# A minibinder for the ribonuclease P protein, mutation by mutation

Let us begin with an arginine. It projected from a helix of our target, the ribonuclease P protein component from Alphaproteobacteria, and met both acidic and hydrophobic side chains of a 78-residue minibinder. Every structure and binding effect here was predicted by computer rather than measured.

The target sequence: MASPPRLKRRREFLRVAGKGSRAARPSLVLQALPGTAGPLRVGFTATKKLGNAVVRNRTKRRLREAARLLLGEGAPEGWDLVLVGREGTAGRPFELLQADLRGALRQAGVLPGGKPRREAGPTPPAEDGPQPLPGPLAAADGPLGP

The starting binder: NNFSKEDVDWLNDIFDEIEEDLQKEGPNEEELREDIILALKVFYKFAGREELSKFLESLSFSSLVSLFRFLRRIVKAQ

The two are predicted to dock like this:
Amino acid sequence: MASPPRLKRRREFLRVAGKGSRAARPSLVLQALPGTAGPLRVGFTATKKLGNAVVRNRTKRRLREAARLLLGEGAPEGWDLVLVGREGTAGRPFELLQADLRGALRQAGVLPGGKPRREAGPTPPAEDGPQPLPGPLAAADGPLGP
Amino acid sequence: NNFSKEDVDWLNDIFDEIEEDLQKEGPNEEELREDIILALKVFYKFAGREELSKFLESLSFSSLVSLFRFLRRIVKAQ
């Protein structure tokens, strides 16, 4: 089973964070951007606050393996995803890590069958907040000048 | 406001990486410009209006005047 193609560039991670939706689970945060061209791609991050390089590499390796198993075959096209490690990612039993990822993928709409709200218990769906205003400085004429 | 712990940690790592690149000899300005713009858009998405207001209030007078003049030009171009 092959792994999904990878996001590699900082700008790709930033685009997913800026434009994509967010689904948080105990062992990871999923950022998901639909409407991209080509096959589904996945990026992995582990912040410096999680620990040293050993901890961060283990975190990313475990996220990569979960993504390979859930998205290596039959994944829908047209998605860019970022899996963000959390404090508990490295130590989470792998079956629970997979369940966290599956739930996040369903919530984001990457996989079918999201949000059985009444059966999943009382936790409300993510209702993250207000939309920011449109990019306030993006139309600036400063960088190039006439 | 919308900042979670993970959002703050993630943004700090990205800001640190960009800052490290800015401190290098001969930085790639075109690439950094694009990354900085994208990072500010992510900050704007997470911060919401309240944090943006706090940011504006924290600017030095000279920075605030520069921003005002820039925004005035944008409005005039409409």

That arginine was target R10. The binder's first helix ran from target R22 and R86, past T47, K48 and K49, to reach it, while the second lay against target R11, L14 and their neighbors. Each trial was compared with the reference, meaning the best design so far, and only improvements were carried forward.

## Trial 1: E6→D and I14→M

Together, E6→D and I14→M were predicted to stabilize the complex. Both sat in the first helix. The shorter D6 kept the salt bridge to target R86 but no longer rested against it. Where I14 had touched only target R10, methionine also reached F13 and L14, and the pose shifted. Better hydrophobic coverage may have helped, though neither mutation was tested alone. Both entered the reference.

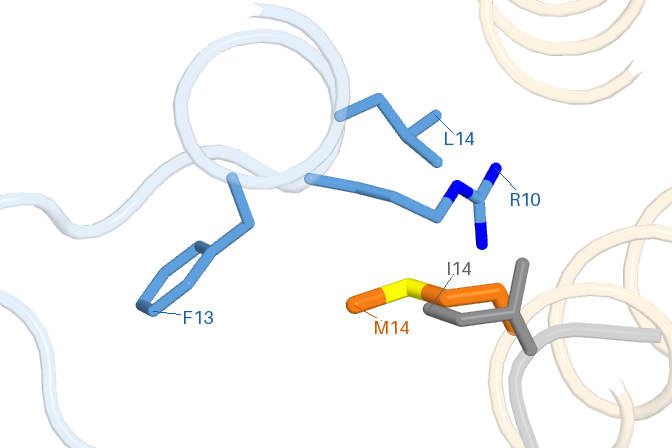
I14→M beside target R10, F13 and L14, with the old side chain gray, the new one orange and target residues blue. Dashes in these pictures mark polar contacts in a single prediction; the text follows the consensus of the predictions, so the two can differ.

## Trial 2: N1→V

The calculation disfavored N1→V. At the binder's tip, asparagine had grazed target E127, and valine found no lasting partner. So faint a contact hardly explains the loss.

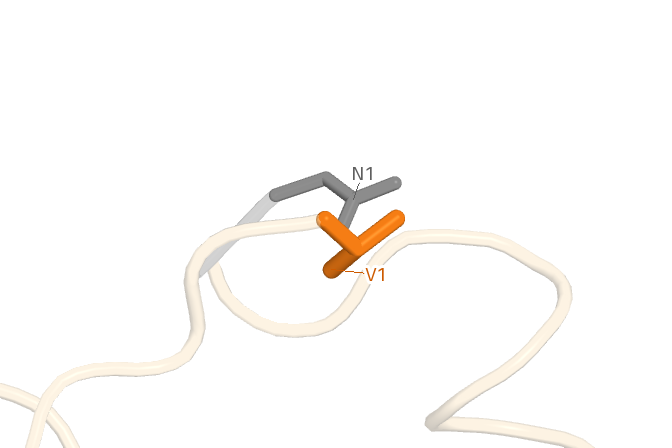
N1→V, with the old binder laid onto the new pose and no target residue near enough to draw.

## Trial 3: D7→E and L59→M

D7→E with L59→M was predicted to destabilize the complex. The longer E7 kept the salt bridge to target R22, leaned on R22 and V29, and hydrogen-bonded to Q31. Binder loop position 59 stayed out of contact. Other contacts appeared elsewhere, but binder D16 lost a salt bridge to target K48. The cause was unclear, and new contacts evidently did not guarantee improvement.

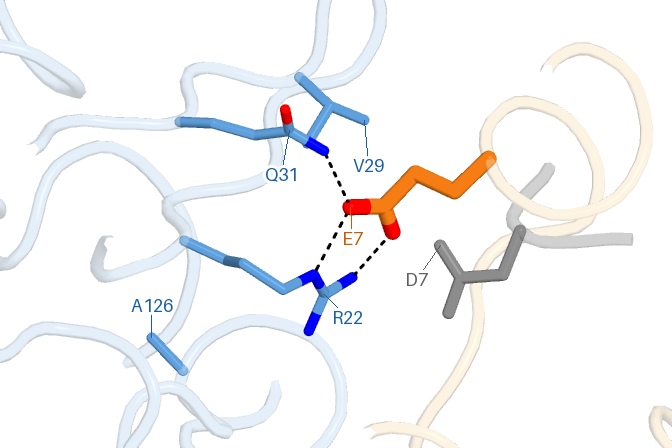
D7→E with target R22, V29, Q31 and A126.

## Trial 4: F55→G

F55→G was strongly favored by the calculation and joined the reference. Neither residue at this loop position made steady contact with the target. The pose shifted, binder W10 left target F13, and binder K5 approached the similarly charged target K49. None of that explains the gain. Glycine permits unusual backbone angles and may have let the helices settle differently, but that is conjecture.

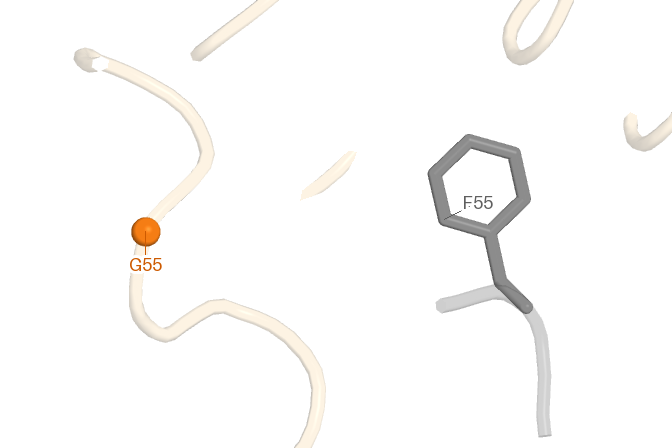
F55→G, with the old binder overlaid on the new pose and no target residue within drawing range.

## Trial 5: D7→K and D13→E

A large destabilization was predicted for D7→K with D13→E. Binder position 7 had formed a salt bridge with target R22 and now put a positive charge against it. Binder E13, like the aspartate before it, lay against target T47 and K48 and hydrogen-bonded to the K48 backbone. Charge repulsion seemed the likelier cause, although the pairing left that unproven.

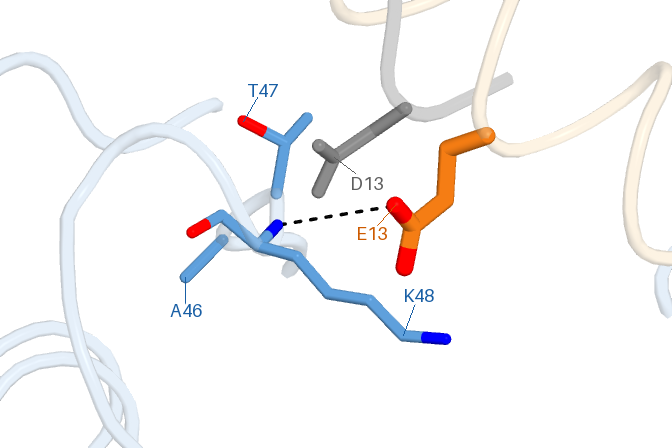
D13→E with target A46, T47 and K48.

## Trial 6: D35→L and K45→N

The calculation strongly disfavored D35→L with K45→N, both in the second helix. Leucine kept contact with target L14 but gave up the salt bridge to R10. Binder K45 had hydrogen-bonded to the backbone of target A17, G18 and G20, at a helix end where exposed carbonyls typically welcome a positive charge. The shorter asparagine held no steady contact, and the binder adopted a different pose. Either loss could have mattered.

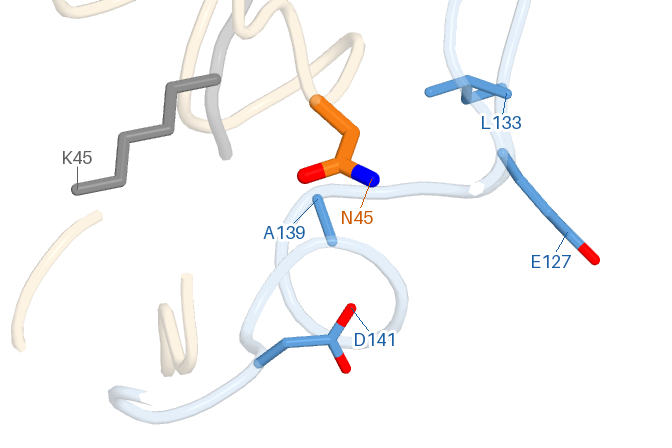
K45→N with target E127, L133, A139 and D141, the old binder overlaid on the new pose.

## Trial 7: S4→E and D13→E

S4→E with D13→E left predicted stability about the same. Binder loop position 4 only brushed target R22 before and after, and E13 preserved the contacts with target T47 and K48. Glutamate thus seemed tolerable at position 13, adding to the suspicion that D7→K had done the damage in trial 5.

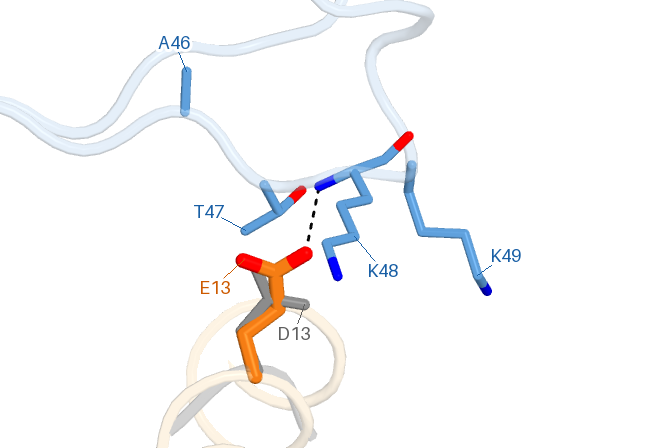
D13→E with target A46, T47, K48 and K49, the old binder overlaid on the new pose.

## Trial 8: L32→F and L38→D

The calculation was indifferent to L32→F with L38→D. Binder position 32 remained at the fringe of target R10. L38 had nestled among target R11, L14 and R15, whereas aspartate touched only L14 and formed no salt bridge with either arginine.

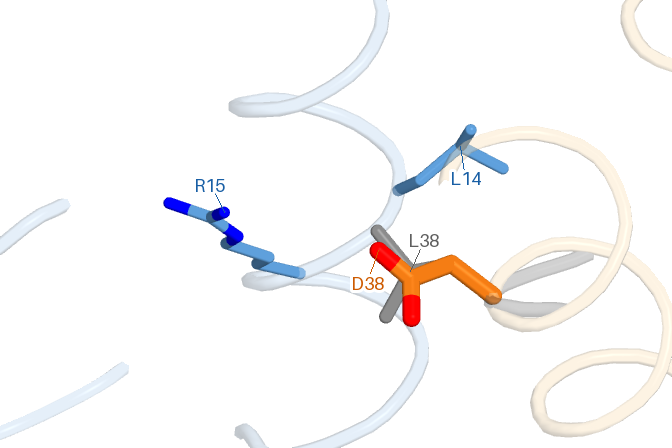
L38→D with target L14 and R15, the old binder overlaid on the new pose.

## Trial 9: D6→A and D9→Q

D6→A and D9→Q were together predicted to destabilize the complex. In the reference, D6 formed salt bridges with target R22 and R86, and D9 with target K49. Alanine merely skimmed target T47, while glutamine touched K49 without pairing charges. Losing acids opposite this basic patch probably accounted for the result, though their separate shares were unknown.

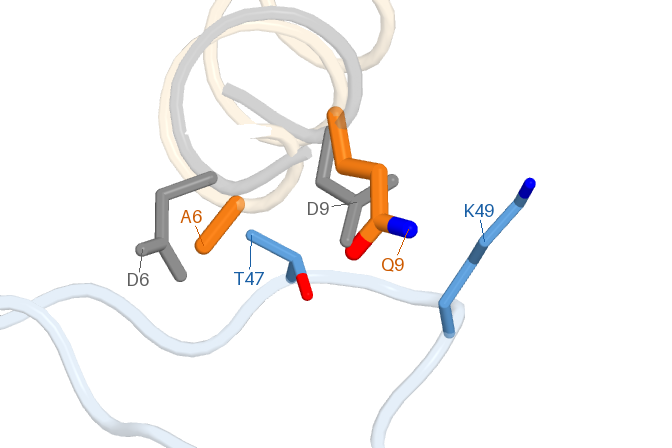
D9→Q and D6→A with target T47 and K49, the old binder overlaid on the new pose.

## Trial 10: L40→A and F43→Y

L40→A with F43→Y was neither favored nor disfavored. Neither of these second-helix positions had steadily engaged the target. Alanine stayed clear, and tyrosine made only glancing contact with target P130, Q131 and P132.

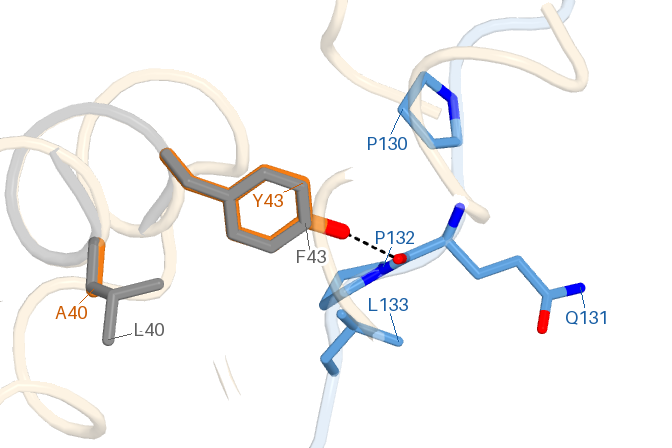
F43→Y and L40→A with target P130, Q131, P132 and L133, the old binder overlaid on the new pose.

## Trial 11: W10→N and V42→L

Predicted stability held level with W10→N and V42→L. Tryptophan had covered target L14, A17 and V84; asparagine instead hydrogen-bonded to target T45 and the T47 backbone. Binder position 42 kept target L14 and traded A17 for G18. The pose shifted, and binder K45 lost part of its hold on the target backbone. New polar contacts may have offset these losses.

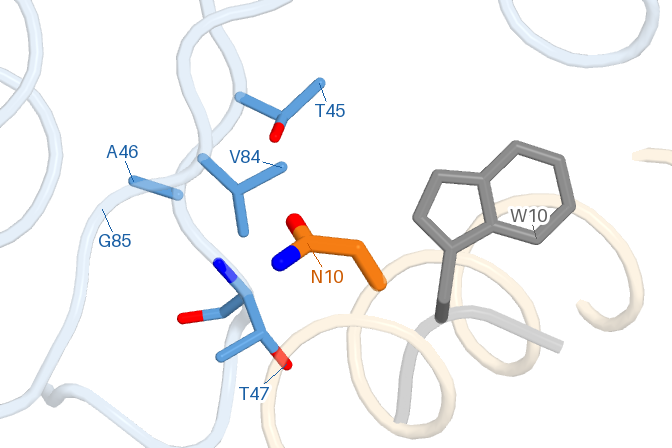
W10→N with target T45, A46, T47, V84 and G85, the old binder overlaid on the new pose.

## Trial 12: W10→M

On its own, W10→M made no appreciable difference to the calculation. Methionine retained contact with target V84 but let go of L14 and A17. The large aromatic ring was apparently dispensable.

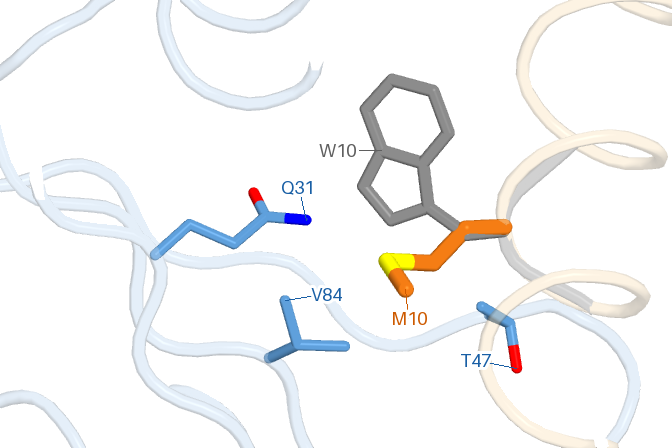
W10→M with target Q31, T47 and V84, the old binder overlaid on the new pose.

## Trial 13: D35→L

D35→L alone was predicted neither to stabilize nor to destabilize the complex. Leucine exchanged the salt bridge to target R10 for packing against R10, R11 and L14, a reminder that arginine has a hydrocarbon stem as well as a charge. This pointed to K45→N, alone or in combination, as the source of the large loss in trial 6.

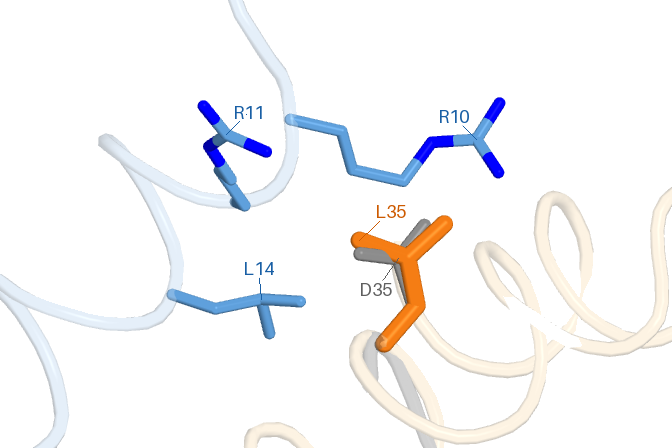
D35→L with target R10, R11 and L14, the old binder overlaid on the new pose.

## Trial 14: L38→Q

L38→Q came out even with the reference in the calculation. Glutamine stayed on target L14 but left R11 and R15, and binder E34 lost its salt bridges to those arginines. As in trial 8, leucine's wider coverage seemed optional.

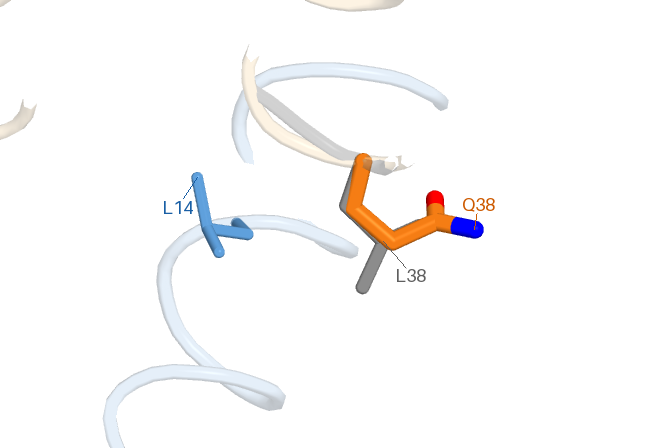
L38→Q with target L14, the old binder overlaid on the new pose.

## Trial 15: D35→Q

The calculation showed no real preference about D35→Q. A hydrogen bond and packing replaced the salt bridge to target R10, and contact with target L14 survived. Binder position 35 apparently needed no charge, perhaps because other acids also served R10.

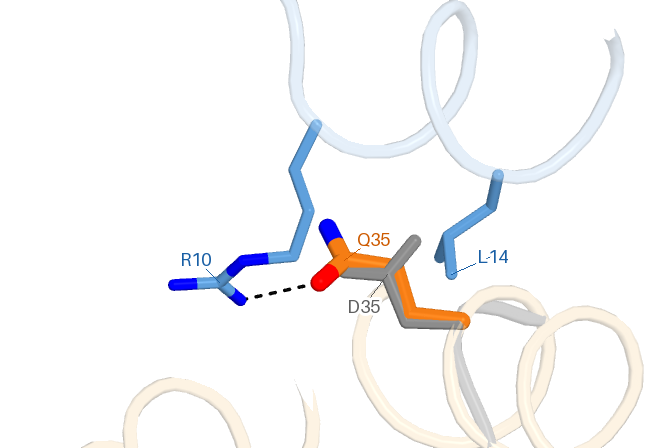
D35→Q with target R10 and L14, the old binder overlaid on the new pose.

## Trial 16: E17→V and E20→D

Back in the first helix, E17→V with E20→D had little predicted effect. Valine surrendered the salt bridge to target R10 and scarcely reached it, while binder position 20 remained off the interface. Here too, the remaining acids may have sufficed.

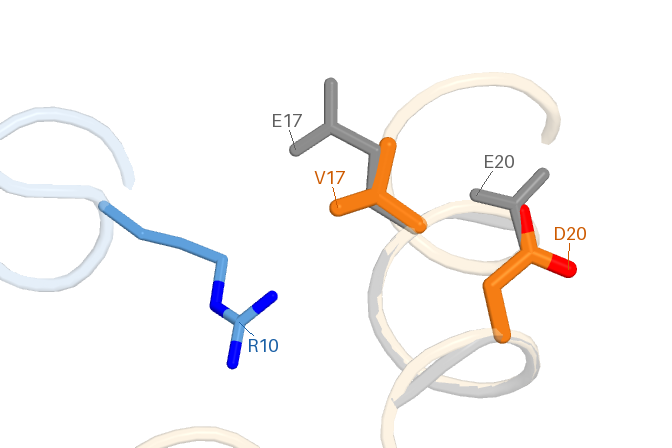
E17→V and E20→D with target R10, the old binder overlaid on the new pose.

## Trial 17: E34→D

E34→D was computed to be essentially neutral. Glutamate had formed salt bridges with target R11 and R15, and the shorter aspartate reached only R11. The link to R15 seemed to add little, as is common for salt bridges near solvent.

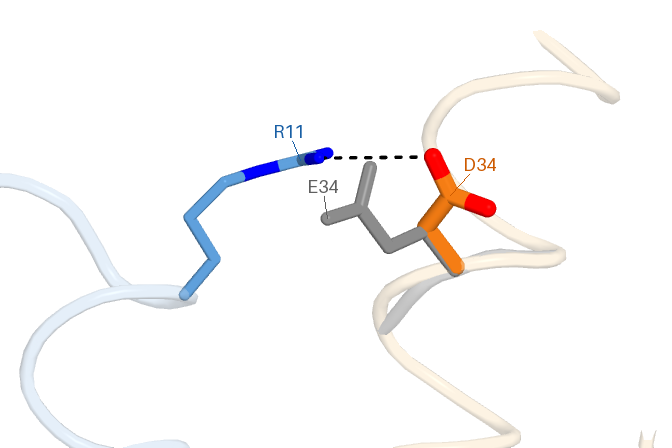
E34→D with target R11, the old binder overlaid on the new pose.

## Trial 18: W10→I and M14→Q

With W10→I and M14→Q, the complex was predicted to be about as stable as before. Isoleucine kept only target V84, and glutamine kept target L14 while releasing R10. This tolerance cautioned against crediting methionine alone for trial 1.

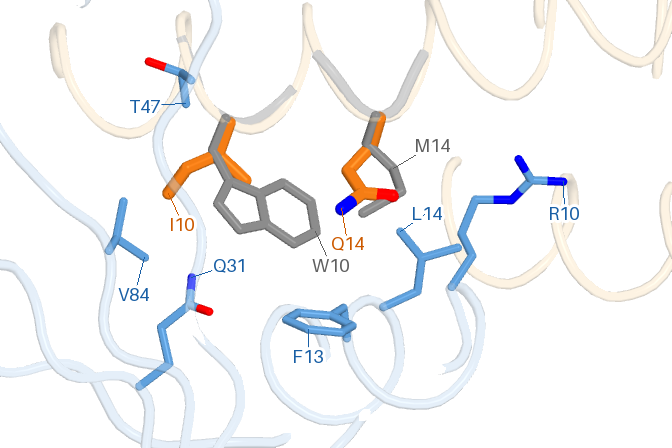
W10→I and M14→Q with target R10, F13, L14, Q31, T47 and V84, the old binder overlaid on the new pose.

## Trial 19: D21→Q and E34→D

D21→Q with E34→D left the prediction essentially unchanged. Binder position 21 lost its salt bridge to target R10, and position 34 lost those to target R11 and R15, leaving only faint contacts. Unlike the charge pairs removed in trial 9, these appeared expendable.

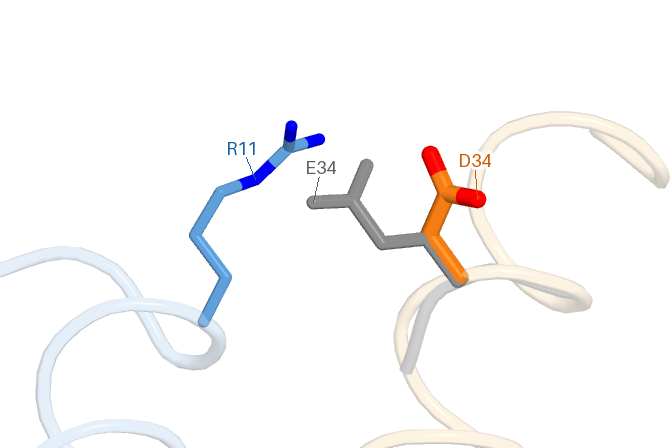
E34→D beside target R11, the old binder overlaid on the new pose.

## The best design and what this target wants

The best design came from trial 4. It carried E6→D, I14→M and F55→G, and the calculation favored it strongly over the start.

Its sequence: NNFSKDDVDWLNDMFDEIEEDLQKEGPNEEELREDIILALKVFYKFAGREELSKGLESLSFSSLVSLFRFLRRIVKAQ

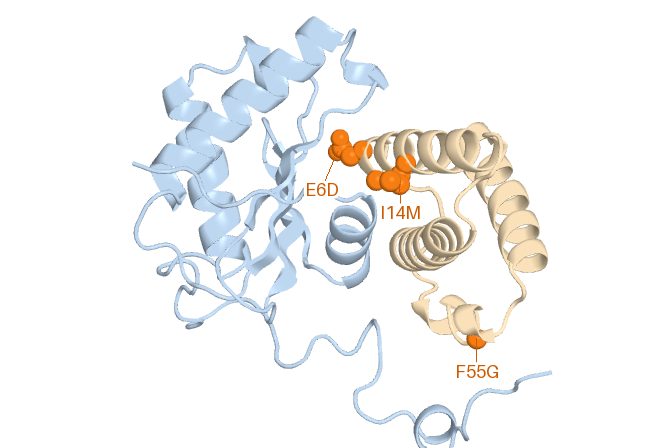
The whole final complex, with the target pale blue, the binder pale orange and side chains that differ from the start as orange spheres.

So what should we take away? The predictions favored acids early in the binder's first helix: aspartates at 6, 7 and 9, facing target R22, R86 and K49. Binder position 13 accepted either aspartate or glutamate against the target K48 backbone. In the second helix, they appeared to favor K45 reaching the backbone around target G18. All of these readings rested on paired mutations. Glycine at binder position 55 was the only gain isolated to a single mutation, and the contacts did not explain it.

Binder positions 10, 14, 38 and 42 covered the hydrophobic patch around target L14, although the first three also tolerated polar side chains. Even target R10, where we began, proved undemanding: the acid at binder position 17, 21 or 35 could go while the others remained.

The predictions argued against a positive charge facing target R22, against neutralizing binder positions 6 and 9 together, and probably against shortening binder K45 to asparagine. For less clear reasons, they also disfavored N1→V and the pairing of D7→E with L59→M.